# Varying an antibody Fv against a Butyrivibrio rhodanese domain

The target was a rhodanese domain-containing protein from Butyrivibrio, and the sequence used may represent just one domain of it. The site considered here spanned loops and parts of helices and strands, with a mixture of charged, polar and nonpolar side chains.

Target sequence: MLRFELINSKEMDKYVGNKHAMIIDVRDKTEFNEMHITDAVNIPIEKLEAMYDKMPKDFIYVLYCNGGGTGILAAKELFDRGHITRALLGGINAYDGNYIESE

Starting antibody Fv: VH: EVQLVESGGGLVQPGGSLRLSCAASGFTLSDYVIHWVRQAPGKGLEWVASIYAYRGRTSYADSVKGRFTISADTSKNTAYLQMNSLRAEDTAVYYCARNLDDLKGIIFLLGYFEYWGQGTLVTVSS VL: DIQMTQSPSSLSASVGDRVTITCRASQSIDDDLAWYQQKPGKAPKLLIYSASTLQSGVPSRFSGSRSGTDFTLTISSLQPEDFATYYCQQLYSYSYPVTFGQGTKVEIK

Here is the predicted structure of the unmutated complex.
């Protein structure tokens, strides 16, 4: 199993509802509330950056942002700390899967 | 209004079992981490166990690991603490608590305990 | 585990006094500390979280501060309803179970 991987929308959908994975939306709260991937936890990137060394090791972390850049960088930071991570290629802007919701 | 109501406390002999309930109202229990915290008579507070029902995650204090099981029934909006192999040192008032709405609860199963129930007394005595 | 050492274990004070309670962590815990008040026969009540943030509904005479691993709860002018036991609590990371200080009983003089 690859410890760091870029994933597409079909692969993302397999993580939705997976209790051993944590989908992290690193966008701001307003963007999250308007639209986000189902099951995602909103951790804005500046908050996540303060948590990189504190994250539990029993999750696969699946990160996304708007366009993919910030999500990839954050997934790499967690990977460098020994985590299994994934990043959604193209972010939520490119997401064409089945699991969108709003608050 | 957020409420937590514990029940199921009582007198039990060493080696016995007891199940505590924490009935929640005013919020969906599975959206929050629920904690059990106990207080022996005249003593301080001790965290016991936590559950995040949405993801099926649990954690336990070393003092109860292997003997206590925390669980939830989301259809009843209720958390449970199954206590087996009870010892005299388990005698305490048991509180359930909900964390302040923050990420530490969800990610780490930790909490600033914002809401507490009234407590239920468990006495383990021969 | 992270030990939280409170001092004093008890104190006597008069209405209007400034009261200071200290909690020391056995290692760095950032600002991941709460203060609780507990009256006899009642559940604890959250006063302060994140070391210095006042919980909604808590009077402004309560304040919290941090200097390194030393945390302080201050009651600027003690009121009759403040006679209680106070606990600190750390919640630094999932690698360390939540632990409380042993408590400080504030009694009327």
């Amino acid at each position: 199993m690859l410890r760091f991987e870029l994933i597409n929308s079909k692969e993302m959908d397999k993580y939705v509802g997976n209790k051993h994975a944590m989908i992290i939306d690193v966008r701001d709260k307003t963007e999250f509330n308007e639209m986000h991937i189902t099951d995602a936890v909103n951790i804005p990137i500046e908050k996540l950056e303060a948590m990189y060394d504190k994250m539990p090791k029993d999750f696969i972390y699946v990160l996304y942002c708007n366009g993919g850049g910030t999500g990839i960088l954050a997934a790499k930071e967690l990977f460098d700390r020994g985590h299994i991570t994934r990043a959604l290629l193209g972010g939520i802007n490119a997401y064409d899967g089945n699991y969108i919701e709003s608050e | 209004e957020v409420q937590l109501v514990e029940s199921g406390g009582g007198l039990v002999q060493p080696g016995g079992s007891l199940r505590l309930s924490c009935a929640a109202s005013g919020f969906t229990l599975s959206d929050y981490v629920i904690h059990w915290v106990r207080q022996a008579p005249g003593k301080g507070l001790e965290w016991v166990a936590s559950i995040y029902a949405y993801r099926g995650r649990t954690s336990y204090a070393d003092s109860v690991k292997g003997r206590f099981t925390i669980s939830a029934d989301t259809s009843k909006n209720t958390a449970y603490l199954q206590m087996n192999s009870l010892r005299a040192e388990d005698t305490a008032v048991y509180y359930c608590a909900r964390n302040l709405d923050d990420l530490k609860g969800i990610i780490f199963l930790l909490g600033y305990f914002e809401y507490w129930g009234q407590g239920t007394l468990v006495t383990v005595s021969s | 585990d992270i030990q939280m050492t409170q001092s004093p274990s008890s104190l006597s004070a008069s209405v209007g006094d400034r009261v200071t309670i200290t909690c020391r962590a056995s290692q760095s815990i950032d600002d991941d500390l709460a203060w609780y008040q507990q009256k006899p026969g009642k559940a604890p009540k959250l006063l302060i979280y994140s070391a210095s943030t006042l919980q909604s509904g808590v009077p402004s005479r309560f304040s919290g501060s941090r200097s390194g691993t030393d945390f302080t709860l201050t009651i600027s002018s003690l009121q009759p309803e403040d006679f209680a036991t106070y606990y600190c609590q750390q919640l630094y990371s999932y690698s360390y179970p939540v632990t409380f200080g042993q408590g400080t009983k504030v009694e009327i003089k």

Residues are numbered sequentially along each chain, not by an antibody scheme, and binder residues are marked heavy or light. All structures and binding outcomes were computed rather than measured, so experiments might tell a different story. Each variant was made from the running best, initially the starting design, which had no reliably predicted position on the target.

## 1. Heavy R55→N and R57→V

The substitutions heavy R55→N and R57→V gave a variant that was inferior to the starting design by the score. They removed two positive charges from CDR-H2, leaving a small amide and a branched hydrocarbon. Neither design could be placed with confidence, so no contact explained the difference.

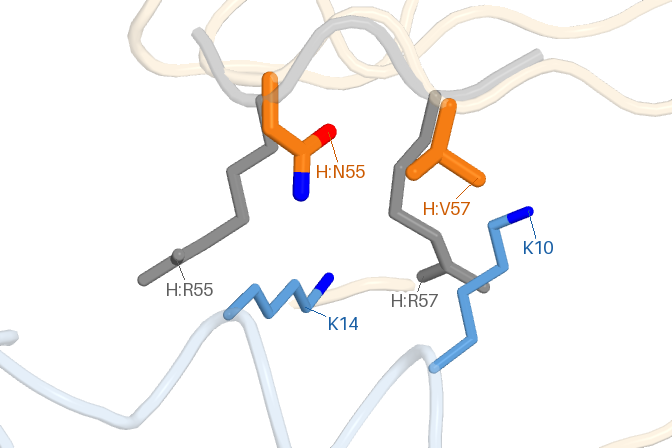
Heavy R55→N and R57→V near target K10 and K14, with the old binder laid onto the new pose, old side chains in gray, new ones in orange and target residues in blue. Each close-up shows one of several predicted models, with close polar atoms joined by dashes; the discussion ignores those that don't recur across predictions.

## 2. Heavy Y54→F

With heavy Y54→F, the Fv was expected to be a weaker binder. This CDR-H2 substitution kept the aromatic ring and removed its hydroxyl. The binding geometry remained uncertain, leaving open whether that hydroxyl had a partner.

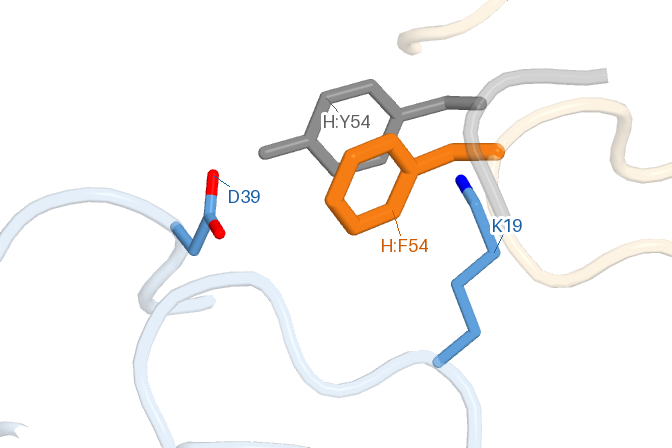
Heavy Y54→F beside target K19 and D39.

## 3. Light Y94→M

Light Y94→M was inferior by the score. A flexible thioether replaced a rigid aromatic side chain in CDR-L3, but there was no dependable interface against which to interpret the exchange.

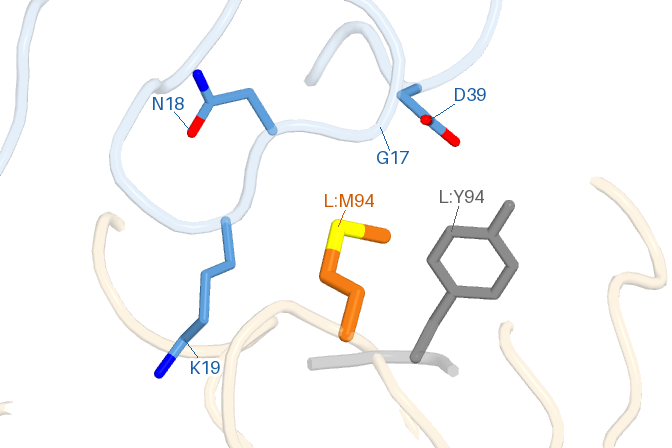
Light Y94→M with target G17, N18, K19 and D39, the old binder overlaid on the new pose.

## 4. Light Y92→L

The variant carrying light Y92→L was expected to be a weaker binder than the start. Leucine preserved hydrophobic character in CDR-L3 while giving up the ring and hydroxyl. Its placement was too uncertain to show which loss mattered.

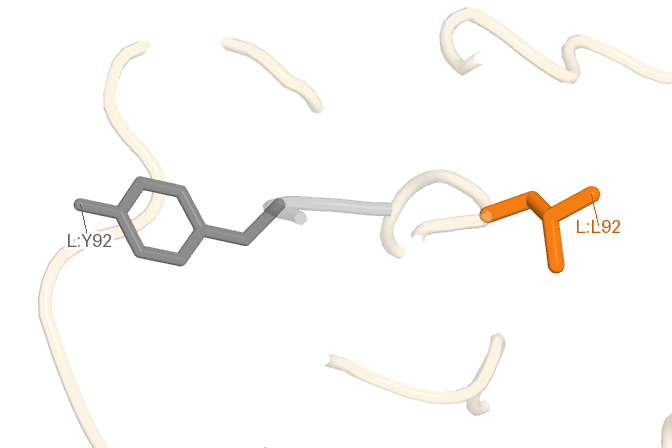
Light Y92→L, the old binder overlaid on the new pose, with no target residue near enough to draw.

## 5. Heavy Y54→R and R57→K, light D30→Y

Together, heavy Y54→R, heavy R57→K and light D30→Y were inferior by the score. CDR-H2 gained a positive charge and CDR-L1 lost a negative one. This more positive Fv still had no settled orientation, and the three effects could not be separated.

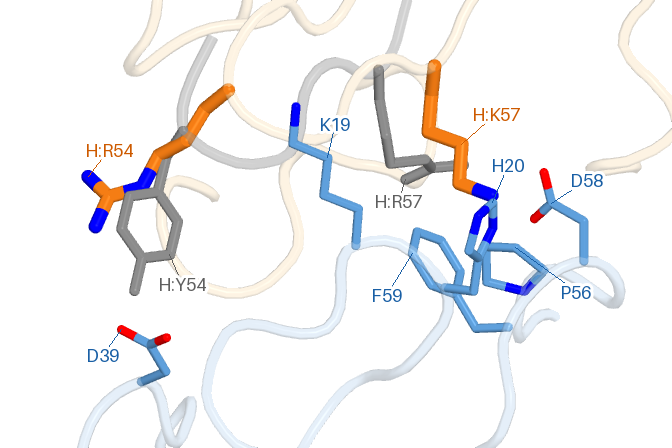
Heavy Y54→R and R57→K among target K19, H20, D39, P56, D58 and F59.

## 6. Heavy F108→I

Heavy F108→I was expected to make a weaker binder. It exchanged a flat ring in CDR-H3 for a smaller, β-branched side chain, again without trustworthy contacts to account for the result.

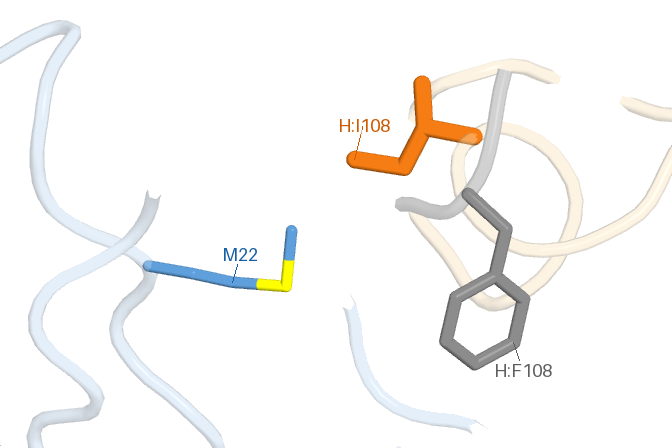
Heavy F108→I near target M22, the old binder superimposed on the new pose.

## 7. Heavy Y54→H, light Y92→R and Y94→N

The combination of heavy Y54→H, light Y92→R and light Y94→N was inferior by the score. Replacing three tyrosines with more polar residues left the binding mode unresolved. The starting design remained the running best.

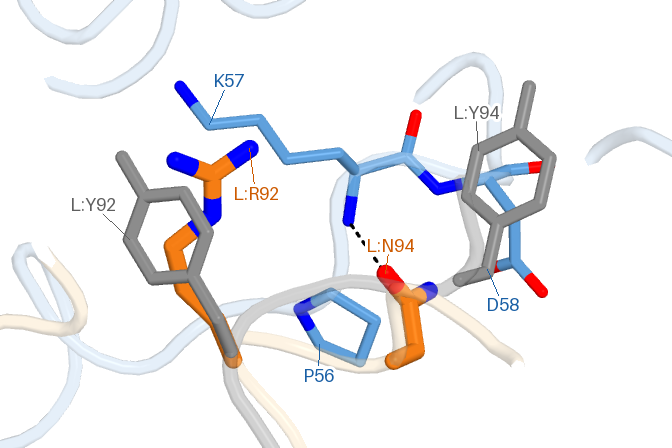
Light Y92→R and Y94→N near target P56, K57 and D58, the old binder superimposed on the new pose.

## 8. Heavy R55→Y, light Y94→M and S95→E

With heavy R55→Y, light Y94→M and light S95→E, the Fv was expected to be a stronger binder, and it became the running best.

An interface could now be described. Heavy Y55 lay against target K19, M22 and F59, whose lysine methylenes, thioether and phenyl ring offered a plausible seat for an aromatic side chain. In CDR-L3, light E95 formed a salt bridge with target K57, while light M94 only grazed target P56. The methionine had been unfavorable alone in variant 3, which pointed toward the other substitutions or a joint effect, but this variant could not divide the credit.

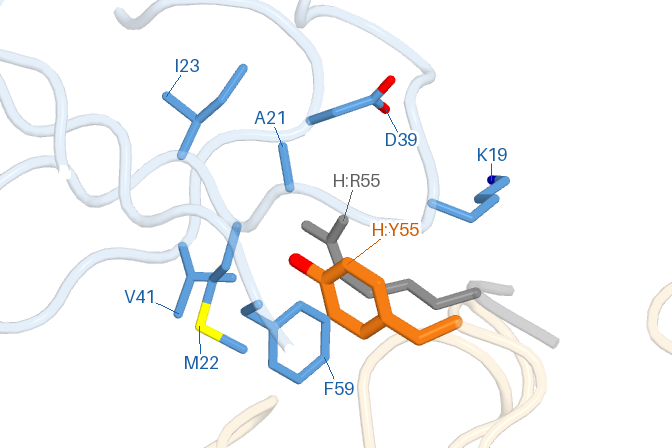
Heavy R55→Y among target K19, A21, M22, I23, D39, V41 and F59.

## 9. Heavy Y55→R

The reversion heavy Y55→R was far inferior to the running best by the score. Tyrosine had rested on target K19, M22 and F59, and with arginine the Fv could no longer be placed reliably, although both light-chain substitutions remained. This isolated heavy Y55 as important in that background. A neutral ring probably suited the largely nonpolar patch better than a positive charge near target K19.

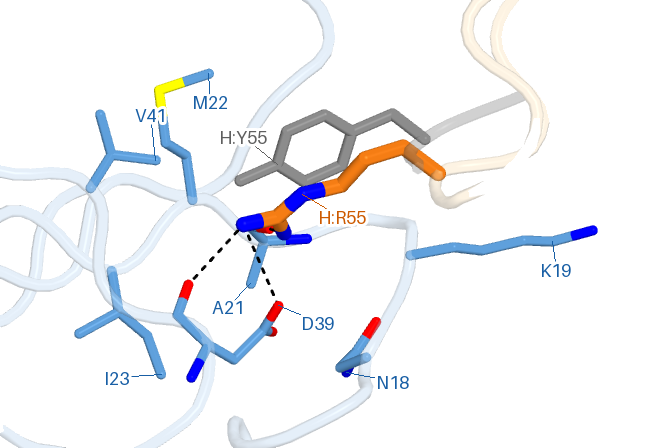
Heavy Y55→R with target N18, K19, A21, M22, I23, D39 and V41.

## 10. Heavy G105→Y

Heavy G105→Y was expected to give a far stronger binder and was carried forward.

The CDR-H3 glycine had made no persistent contact. Tyrosine packed against target K29, F32 and N33, all helical residues, and hydrogen-bonded to N33. The pose shifted, and neighboring heavy K104 gained packing with target F32 and E103 and a main-chain hydrogen bond to the backbone of target N42. Heavy Y54 meanwhile lost a backbone hydrogen bond to target K19 and its packing on target D39. The benefit of this single substitution probably came both from the surface covered by the ring and from a better-seated loop.

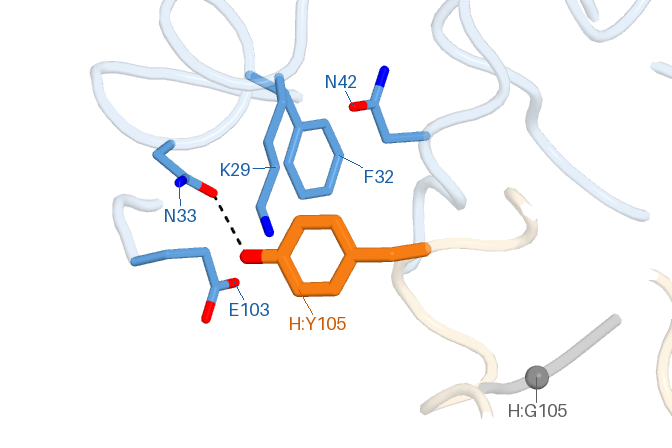
Heavy G105→Y with target K29, F32, N33, N42 and E103, the old binder laid onto the new pose.

## 11. Heavy Y54→F and N99→D

The pair heavy Y54→F and N99→D was superior by the score, and both substitutions entered the running best.

Heavy Y54 had hydrogen-bonded to target K19 and D39 and leaned on K19. Phenylalanine gave up those bonds and packed against both residues. Heavy position 99, in CDR-H3, had no lasting target contact before or after. Elsewhere, heavy Y52 gained packing on target F59, heavy Y105 lost its packing on target N33, and light S93 lost its packing on target K54 and its hydrogen bond to that residue's backbone.

Heavy Y54→F alone had been unfavorable in variant 2. Its effect may have depended on the new setting, or heavy D99 may have helped indirectly, and the contacts did not distinguish these possibilities.

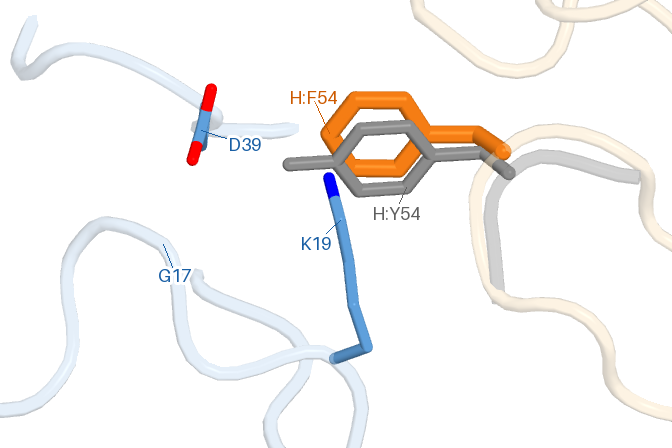
Heavy Y54→F beside target G17, K19 and D39.

## 12. Heavy Y55→Q

Heavy Y55→Q was expected to produce a much weaker binder. Without the ring that had met target K19, M22 and F59, the binding mode again became uncertain. Because glutamine is neutral, charge repulsion could not explain both this result and that of arginine. Loss of broad nonpolar packing was the likelier common cause.

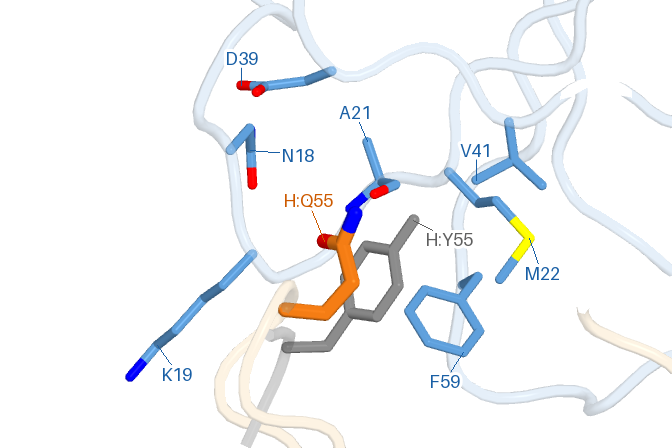
Heavy Y55→Q among target N18, K19, A21, M22, D39, V41 and F59.

## 13. Heavy F54→Y, Y55→R and Y105→G

Three reversions, heavy F54→Y, Y55→R and Y105→G, left the variant far inferior by the score.

In a shifted pose, heavy position 54 moved from target K19 and D39 to target M22, V41 and F59, partly taking over the former seat of heavy Y55. Heavy R55 hydrogen-bonded to the backbone of target N18, K19 and A21 and formed a salt bridge with target D39. Heavy G105 kept none of the tyrosine's contacts with target K29, F32, N33 and N42. Other CDR-H3 residues found new packing, but heavy Y52 and R57 lost packing on the target loop spanning P56 to F59. The new interactions apparently did not compensate for two well-placed rings.

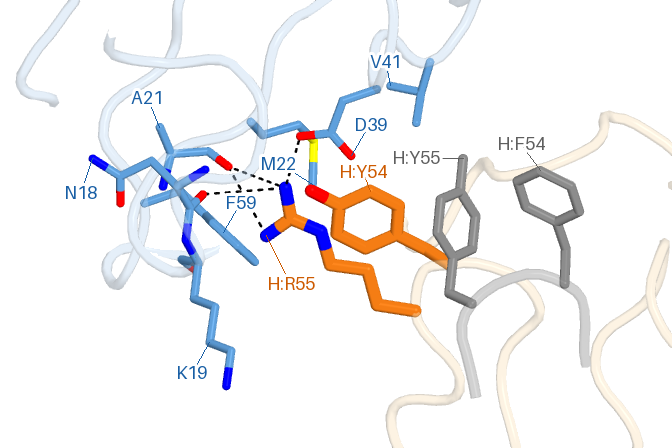
Heavy F54→Y and Y55→R with target K19, M22, D39, V41, F59 and neighbors, the old binder overlaid on the new pose.

## 14. Heavy F54→I

With heavy F54→I, the Fv was expected to be a far weaker binder. Phenylalanine had lain against target K19 and D39, whereas isoleucine merely brushed K19. Packing was also lost between heavy Y52 and target F59, and between heavy R57 and target P56 and D58. Hydrophobicity alone thus seemed insufficient, and the ring's reach and flat shape may have helped position the rest of CDR-H2.

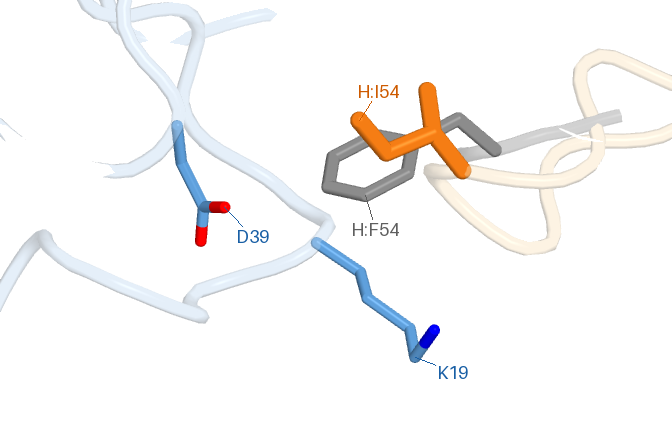
Heavy F54→I next to target K19 and D39.

## 15. Heavy Y55→L and L109→P, light Y92→W

Heavy Y55→L, heavy L109→P and light Y92→W together were greatly inferior by the score.

All three positions had been in contact: heavy Y55 with target K19, M22 and F59, heavy L109 with target M51 and K54, and light Y92 with target K54. Afterward no reliable pose remained. Loss of heavy Y55 fitted the earlier pattern, but proline could also have distorted CDR-H3, and tryptophan could have crowded its neighbors.

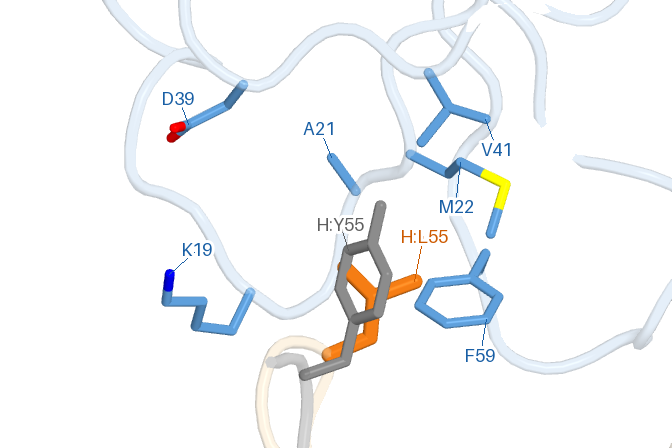
Heavy Y55→L with target K19, A21, M22, D39, V41 and F59, the variant laid onto the earlier design's pose.

## 16. Heavy F108→I, light D30→G and S93→Y

The variant combining heavy F108→I, light D30→G and light S93→Y was expected to be a much weaker binder.

Two positions gained packing as the pose shifted. Heavy I108 met target M22 and P56, where phenylalanine had only skimmed target M51, and light Y93 pressed on target K54, which serine had scarcely reached. However, light G30 lost the aspartate's salt bridge to target K54. Heavy R57 traded its salt bridge with target D58 for a hydrogen bond to that residue's backbone and left target P56, while heavy Y52 left target F59. The lost ion pairs may have outweighed the added packing, though no single substitution could be blamed.

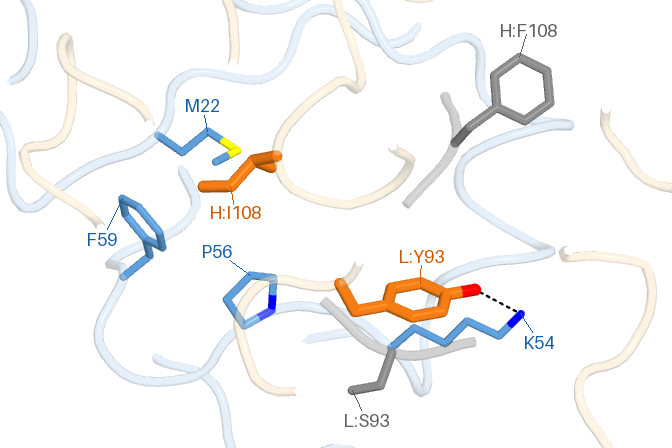
Heavy F108→I and light S93→Y with target M22, K54, P56 and F59, the old binder superimposed on the new pose.

## 17. Heavy L103→F, light D32→Q

Heavy L103→F with light D32→Q was far inferior by the score.

In CDR-H3, heavy L103 had made glancing contact with target V41, and the larger phenylalanine found no steady partner. In CDR-L1, the salt bridge from light D32 to target K54 became a hydrogen bond from neutral glutamine. The pose moved, bringing heavy F108 onto target M51 and P56, while heavy Y52, R57 and K104 lost packing on target F59, P56 and F32, respectively. As in variant 16, removing a charge beside target K54 was a plausible cause, but it was not isolated.

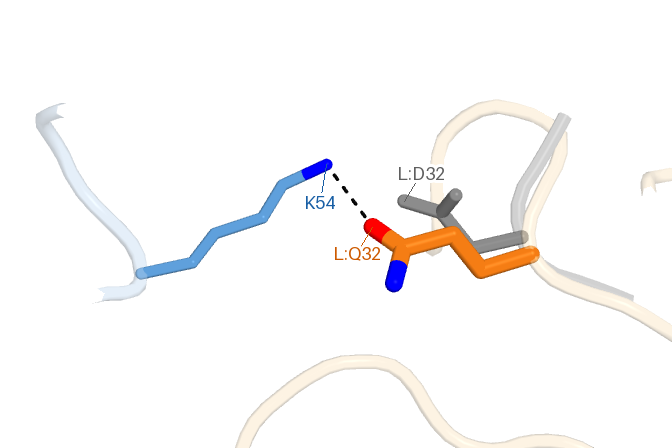
Light D32→Q beside target K54.

## The resulting design and what the target favored

Variant 11 was the overall best and was expected to be a far stronger binder than the start, with a confidently predicted interface. It carried heavy Y54→F, R55→Y, N99→D and G105→Y, together with light Y94→M and S95→E.

Final sequence: VH: EVQLVESGGGLVQPGGSLRLSCAASGFTLSDYVIHWVRQAPGKGLEWVASIYAFYGRTSYADSVKGRFTISADTSKNTAYLQMNSLRAEDTAVYYCARDLDDLKYIIFLLGYFEYWGQGTLVTVSS VL: DIQMTQSPSSLSASVGDRVTITCRASQSIDDDLAWYQQKPGKAPKLLIYSASTLQSGVPSRFSGSRSGTDFTLTISSLQPEDFATYYCQQLYSMEYPVTFGQGTKVEIK

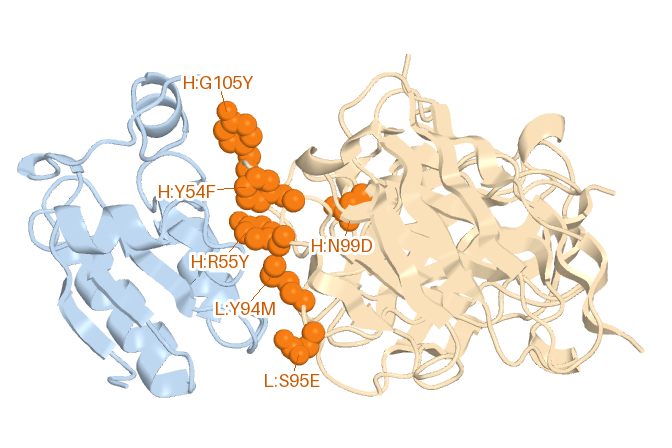
The whole final complex, with the target in pale blue, the binder in pale orange and side chains that differ from the start as orange spheres.

The predictions most clearly favored aromatic side chains at three positions, each supported by a single substitution: heavy Y55 on target K19, M22 and F59; heavy Y105 on target K29, F32 and N42, with a hydrogen bond to N33; and heavy F54 on target K19 and D39.

Nonpolar packing and backbone pairing filled out the modelled interface. Heavy I106 met target M22, V41 and I43, heavy I107 met target K47, heavy L109 met target M51 and K54, and heavy Y52 met target F59. Heavy K104 and I106 paired with the backbone of target N42, and light M94 with that of target K54.

The favored design also matched charges, placing light D30 and D32 at target K54, heavy R57 at target D58 and heavy K104 at target E103, although none of these pairs was tested alone. Light E95 was more ambiguous, ending with a hydrogen bond to the backbone of target K57 but close to the like charge of target D58.

The predictions argued against arginine or glutamine at heavy 55, isoleucine at heavy 54, glycine at heavy 105 and, more tentatively, neutralizing the CDR-L1 aspartates. They favored keeping the three rings seated and the surrounding charges paired over adding contacts at their expense.